# Fitting a nanobody to a bacterial transcriptional activator domain

This site mixes acidic side chains and histidines with leucines and exposed backbone, spread over loops and adjoining helices. A binder has to cover the greasy parts without burying polar groups unpartnered. The target is a bacterial transcriptional activator domain-containing protein from Streptomyces.

Target sequence: MAAVGAALAHYRGPFAQGGGYLWADTVREHLGMKATDAALRLARQAEQVEASPRERDAVLTLLEHLGAIHPDHERLAQHAIRLYQACGRNDAARHTYTRLARHLSDLGLEPEPATQALNTPRTRQTR

Starting nanobody: QVQLQESGGGLVQAGGSLRLSCAASGNTYGLIIMGWYRQAPGKEREFVAAIRWSGSTQYADSVKGRFTISRDNAKNTVYLQMNSLKPEDTAVYYCASGALGYWGQGTQVTVSS

The predicted pose of the binder on its target:
Amino acid sequence: MAAVGAALAHYRGPFAQGGGYLWADTVREHLGMKATDAALRLARQAEQVEASPRERDAVLTLLEHLGAIHPDHERLAQHAIRLYQACGRNDAARHTYTRLARHLSDLGLEPEPATQALNTPRTRQTR
Amino acid sequence: QVQLQESGGGLVQAGGSLRLSCAASGNTYGLIIMGWYRQAPGKEREFVAAIRWSGSTQYADSVKGRFTISRDNAKNTVYLQMNSLKPEDTAVYYCASGALGYWGQGTQVTVSS
């Protein structure tokens, strides 16, 4: 939560310039594009065993937003996949991988080996 | 908010070489993957080559060994070195960003036999 709030702290809010709320989302989207490195650091923290479910959910929301802005960003997708897996949300992890792979395929590319390594079959091997 | 400008196209004889450049300007932080695509008259646009910010590359089979993509991240510029050109390489070549969906205006490459 505090780390996600820090990533958004570079956003000054619409009231600082006397504008309305409507353009705040546009400014936040631009700051989100520039905040990708901070989001990657937050994701690494949220992957730690001691991270709370609320911290993980907040970072996943951020990663989902940034992934929509940067659909070809494999590191963002890797972190989202790992966090979904850590939360037991394996269908969401597979969907995230499939979306990335499809976007890359439209660009003529395959996912890098590190990304492919995160692709978990539907049938999980439990204990 | 990103503008892509290709340059370096022209007329060249088969067997010759050309080097295309794609200069990116504006808000370039999100240029994680940059690529070259081409469209010959009457054909659909096809993938040629792409390069990631990390430097890793992929090529269409039809150009492997002849074309080399590279990037200079400090200049926000992507290059396509095209060697051993063939008449079938004749097309308009476009630079594109994978993240933002931006495309350049295209540069004509014509290879005569």

All structures and binding outcomes here are computed, not measured. Numbering runs sequentially along each chain, rather than by an antibody scheme. Substitutions are always in the binder, and each variant is built on and compared with the current lead, initially the starting nanobody.

## 1. R52L and L100G

Arg52 in CDR2 forms salt bridges with target Glu74 and Glu112 and hydrogen-bonds to the Glu110 backbone; Leu100 in CDR3 has no steady contact. This variant loses much of its predicted affinity. No reliable complex emerges, probably because leucine cannot replace arginine's polar bonds.

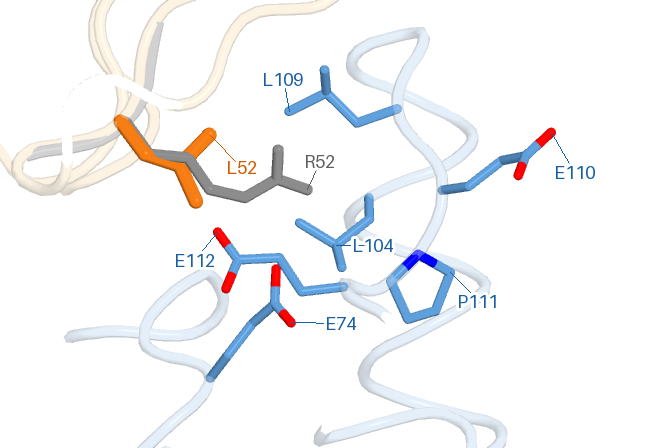
R52L overlaid on the earlier pose near target Glu74 and Glu112, with the old side chain gray, the new orange and target residues blue. These views use one predicted model apiece and draw its polar contacts as dashes; some don't hold up in repeat predictions, and the text doesn't count them.

## 2. G30S, I33Q and Q58R

In CDR1, Gly30 grazes target His70, while Ile33 packs against Asp72 and Leu109, its backbone bonding to Asp72. CDR2's Gln58 meets target Leu109 and the Glu110 backbone. Introducing these substitutions is predicted to lower binding sharply. Docking becomes uncertain, perhaps from disrupted packing around Leu109.

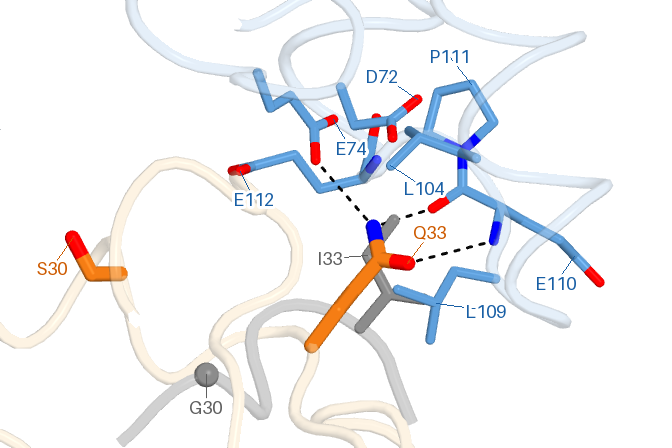
I33Q and G30S, with target Asp72, Glu74 and Leu109.

## 3. L100F

Leu100 has no lasting partner on the target. Between the current lead and this variant, neither is clearly the better predicted binder. Phenylalanine reaches target His70, apparently to little benefit, and is not kept.

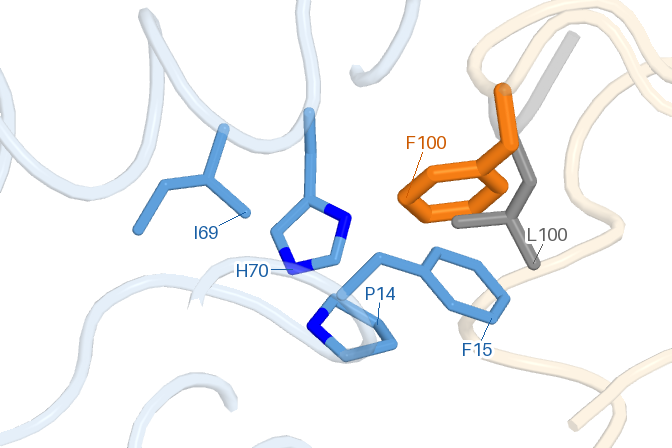
L100F near target Phe15 and His70, with the old binder overlaid on the new pose.

## 4. R52H and Q58G

Arg52 pairs with the target's glutamates, and Gln58 lies against its Leu109. The variant suffers a large loss of predicted affinity. Its placement is unresolved; plausibly, the shorter, mostly neutral histidine cannot bridge the acids, while glycine gives up packing.

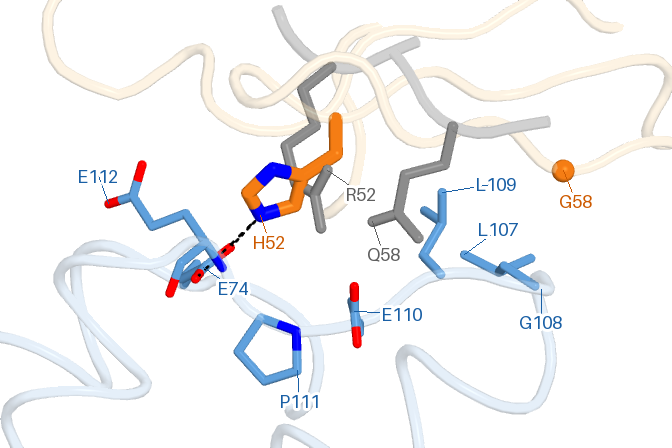
R52H and Q58G, with target Glu74, Leu109 and Glu112.

## 5. G30S and W53Y

Gly30 skims target His70, and CDR2's Trp53 has no consistent contact. Introducing this pair raises predicted binding, and both are carried forward. Ser30 still only skims His70 and Tyr53 finds no steady partner, so the contacts leave the gain unexplained.

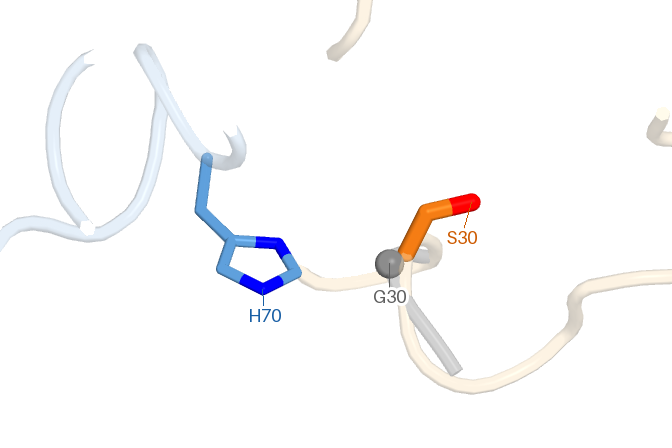
G30S beside target His70, with the old binder overlaid on the new pose.

## 6. S54T

Ser54 in CDR2 brushes target Glu112. Of the current lead and this variant, the better predicted binder is the variant, which takes over. Thr54 lightly touches target Arg75 as well as Glu112. With so little contact, its branched side chain may help by steadying the loop.

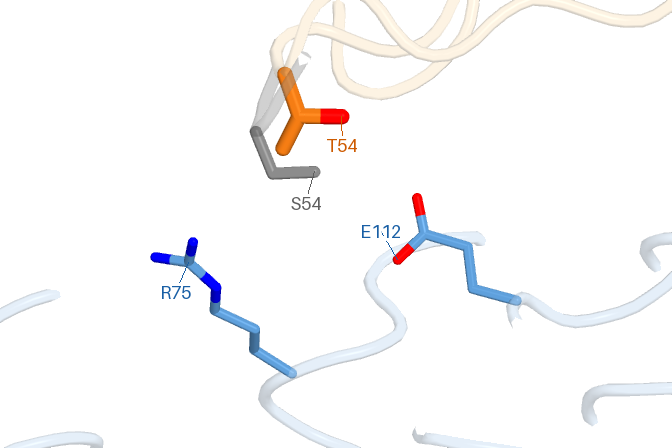
S54T, with target Arg75 and Glu112.

## 7. R52Y and A99S

Arg52 bridges the target's glutamates; CDR3's Ala99 grazes its Pro71, Asp72 and His103. This variant loses predicted affinity heavily. Tyr52 packs and hydrogen-bonds with target Glu74, and Ser99 rests on Asp72, bonding through its own backbone. These neutral contacts probably cannot repay the lost salt bridges.

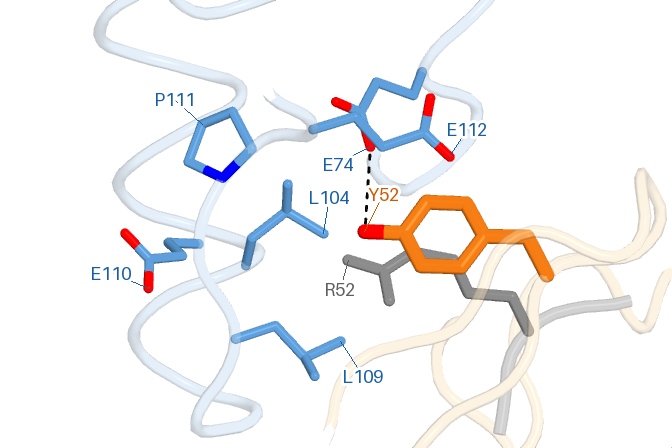
R52Y, with target Glu74, Glu110 and Glu112.

## 8. Y53W, T54S and A99P

Tyr53 and Thr54 brush target Arg75, while Ala99 sits near Pro71 and Asp72. These substitutions are expected to lower binding greatly. No dependable pose results. Reverting Thr54 undoes a gain, and proline may distort CDR3, but their shares cannot be separated.

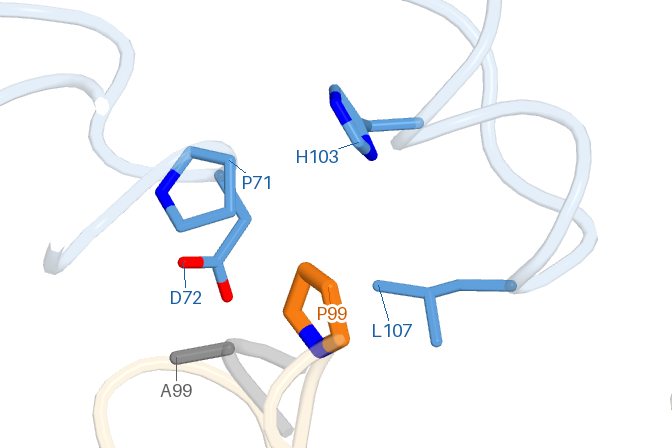
A99P, with target Pro71, Asp72 and His103.

## 9. I32R and R52N

CDR1's Ile32 rests on target Asp72 and His73, and Arg52 holds the glutamate pair. Of the two designs, the current lead is by far the better predicted binder. The variant has no convincing pose, suggesting that an arginine in CDR1 cannot stand in for the one removed from CDR2.

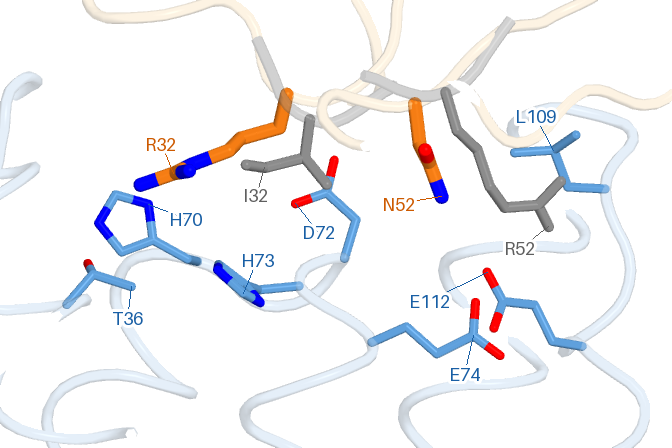
R52N and I32R, with target Asp72, His73, Glu74 and Glu112.

## 10. Y29L and I32R

CDR1's Tyr29 lies against target Glu29, Gly32, Met33 and His70; binder Ile32 covers target Asp72 and His73. The variant's computed affinity falls steeply. Leu29 makes no steady contact, while Arg32 forms a salt bridge with target Glu29. That bridge may be poor compensation for abandoning Asp72 and His73.

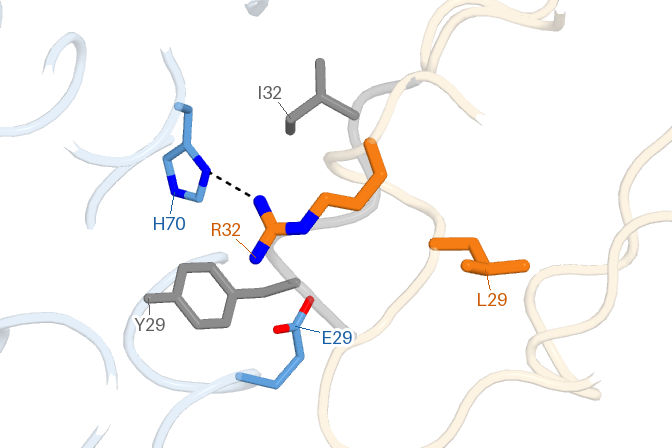
Y29L and I32R near target Glu29 and His70, with the old binder overlaid on the new pose.

## 11. Y29H and L100G

Tyr29 covers the patch around target Met33, whereas Leu100 has no regular partner. Introducing both substitutions raises predicted binding, giving a new lead. Neither new residue holds a contact, but binder Ala99 now packs against target Pro71. Glycine may let CDR3 settle closer, and Tyr29's packing appears dispensable.

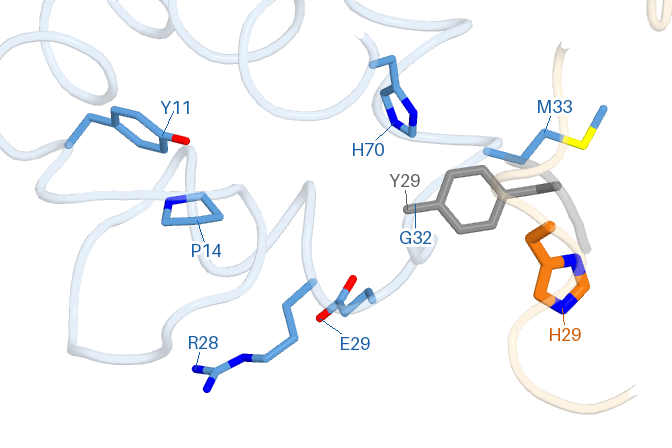
Y29H, with target Glu29, Gly32, Met33 and His70.

## 12. Q58Y and G98K

Gln58 engages target Leu109 and Glu110, and the backbone of CDR3's Gly98 hydrogen-bonds to target His103. Between lead and variant, the prediction strongly favors the lead. No clear binding mode remains, possibly because lysine crowds the close backbone approach that glycine allows.

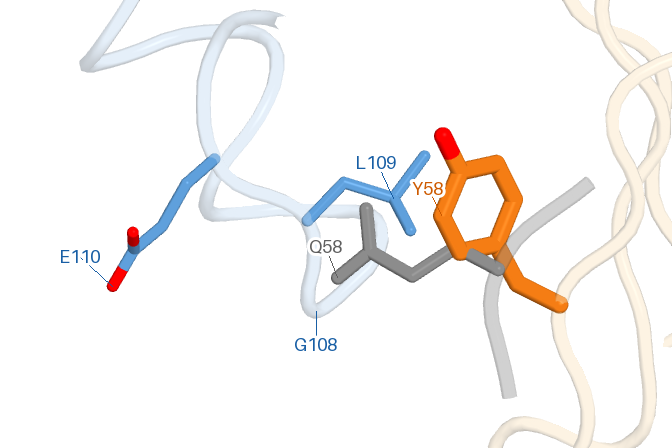
Q58Y, with target Gly108, Leu109 and Glu110.

## 13. Y53E and G98N

In the current lead, Tyr53 leans on target His73 and Gly98 bonds to target His103. This variant loses considerable predicted affinity. Glu53 gains a salt bridge to target Arg75, but Asn98 merely grazes Asp72 and the His103 bond disappears. Binder Ile32 and Ala99 also lose their packing on target Asp72 and Pro71, respectively, suggesting that the disturbance spreads.

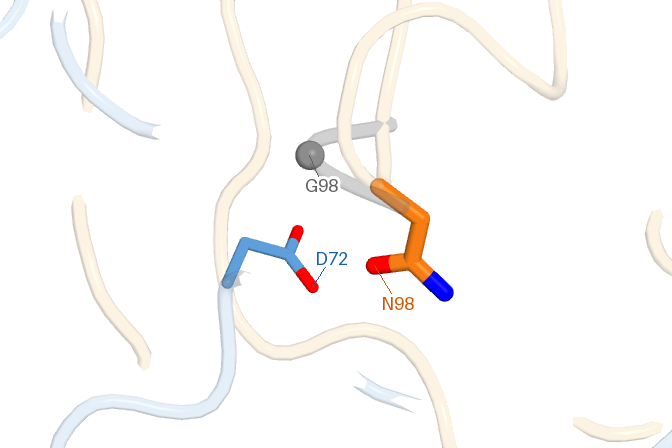
G98N near target Asp72, with the old binder overlaid on the new pose.

## 14. A50V and G98L

CDR2's Ala50 sits against target Leu109, and Gly98 bonds to target His103. Introducing these larger residues lowers modelled binding drastically. The complex is poorly defined, and crowding at either position could be responsible.

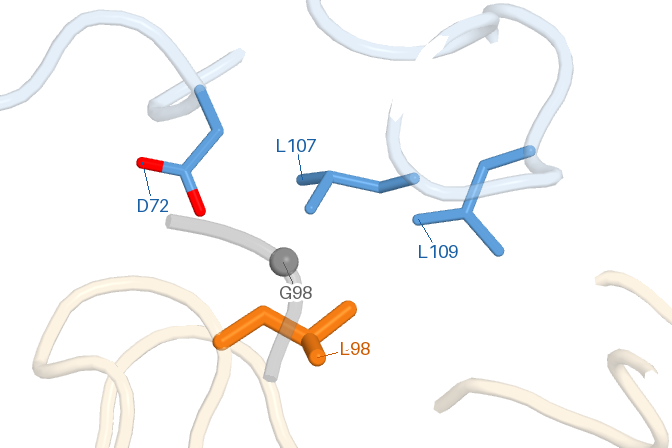
G98L, with target Asp72, Leu107 and Leu109.

## 15. I32V and G98E

Ile32 covers target Asp72 and His73, while Gly98 partners target His103. Of the two designs, the current lead is expected to bind far better. The variant cannot be placed reliably. Valine trims only a carbon, so the likelier cause is glutamate bringing bulk and negative charge near Asp72.

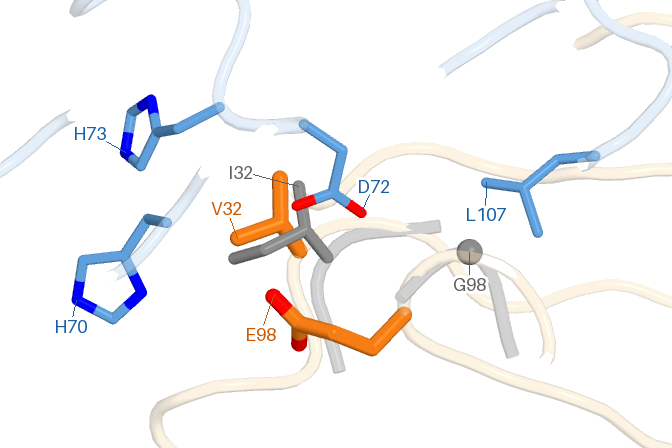
I32V and G98E, with target Asp72, His73 and Leu107.

## 16. Q58E and G98F

Gln58 and Gly98 hydrogen-bond to the target's Glu110 backbone and His103, respectively. The variant gives up much of its predicted affinity and has no trustworthy pose. Glutamate lacks glutamine's amide donor, and phenylalanine probably needs more room than position 98 offers.

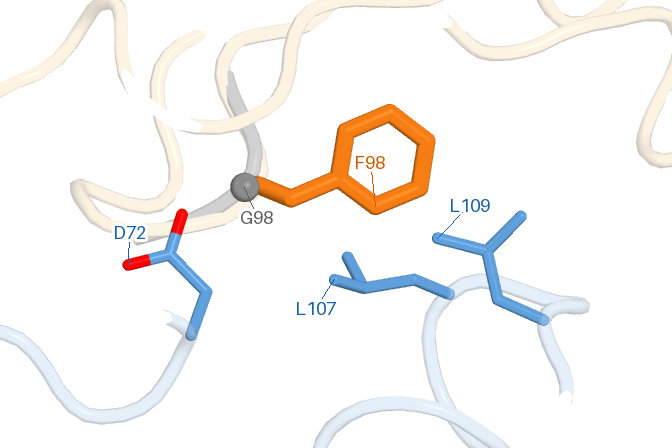
G98F overlaid on the earlier pose, with target Asp72, Leu107 and Leu109.

## 17. I33F and A99F

Ile33 fits against target Asp72 and Leu109, and Ala99 against target Pro71. Introducing both rings is predicted to weaken binding severely. No settled arrangement appears, which suggests that at least one site is too snug for phenylalanine.

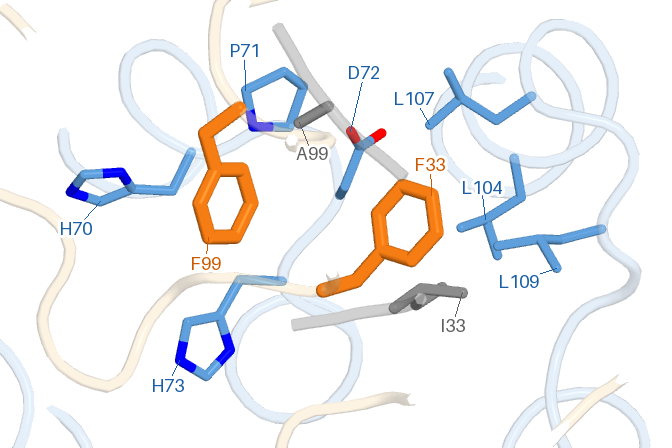
A99F and I33F, with target Pro71, Asp72 and Leu109.

## 18. I32Y, Y53R and S56Y

Ile32 and Tyr53 both meet target His73, and CDR2's Ser56 hydrogen-bonds to target Glu112. Of lead and variant, the better predicted binder is the variant, and all three substitutions stay.

Tyr32 preserves the packing on target Asp72 and His73, Tyr56 lies across Glu112 and Pro113, and Arg53 has no steady partner. Binder Phe47 stops packing on target Gly108, and Arg52 on Glu112, though its salt bridges survive. Broader aromatic coverage or extra positive charge near an acidic surface could explain the gain; no substitution is tested alone.

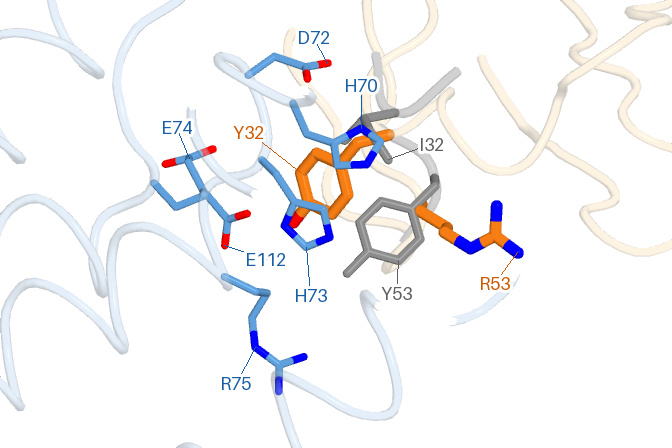
I32Y and Y53R, with target Asp72, His73 and Arg75.

## 19. S30E and A50M

Ser30 brushes target His70, and Ala50 contacts target Leu109. This variant loses predicted affinity and is set aside. Glu30 packs against His70, Met50 remains on Leu109, and binder Ala99 gains packing on target Asp72. These contacts do not explain the loss, though added negative charge or methionine's bulk might.

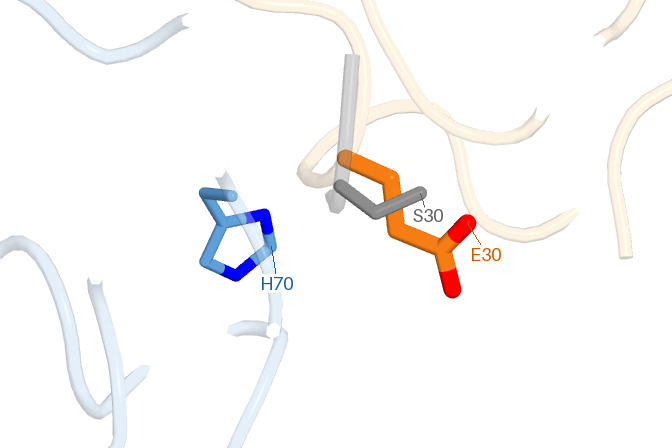
S30E beside target His70.

## What this target wants

The best design is variant 18, carrying Y29H, G30S, I32Y, W53R, S54T, S56Y and L100G relative to the start. It is predicted to bind far better than the starting nanobody, with a confidently modelled interface.

Final sequence: QVQLQESGGGLVQAGGSLRLSCAASGNTHSLYIMGWYRQAPGKEREFVAAIRRTGYTQYADSVKGRFTISRDNAKNTVYLQMNSLKPEDTAVYYCASGAGGYWGQGTQVTVSS

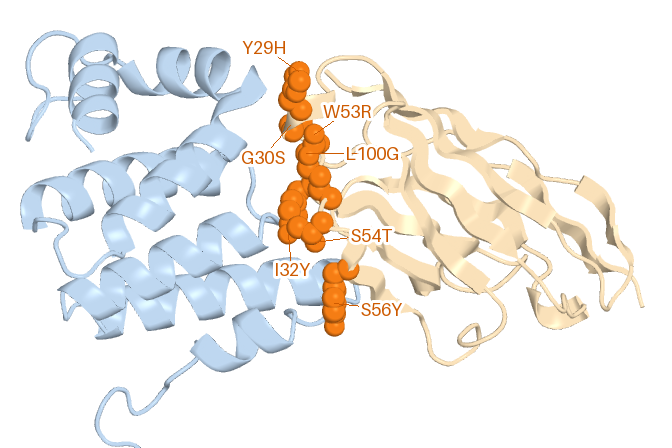
The final complex, with the target pale blue, the binder pale orange and side chains that differ from the start as orange spheres.

The predictions favor arginine at binder position 52, spanning target Glu74 and Glu112, and glycine at 98, whose backbone reaches target His103. Every variant replacing either fares far worse, although each also carries another substitution.

Around target Leu109, they favor the binder's existing cluster of hydrophobic Ile33 and Phe47, small Ala50, and Gln58, which also bonds to the target backbone. Framework Tyr37 packs and hydrogen-bonds with target Leu107, though the framework goes untested. Position 32 suits isoleucine or tyrosine over target Asp72 and His73, position 56 accommodates a ring over Pro113, and alanine at 99 fits against Pro71.

The predicted gains come mostly from the rim, with this core left intact. The changes to avoid are removing Arg52, giving position 98 a side chain, enlarging the snugly packed residues, and trading central contacts for a peripheral salt bridge.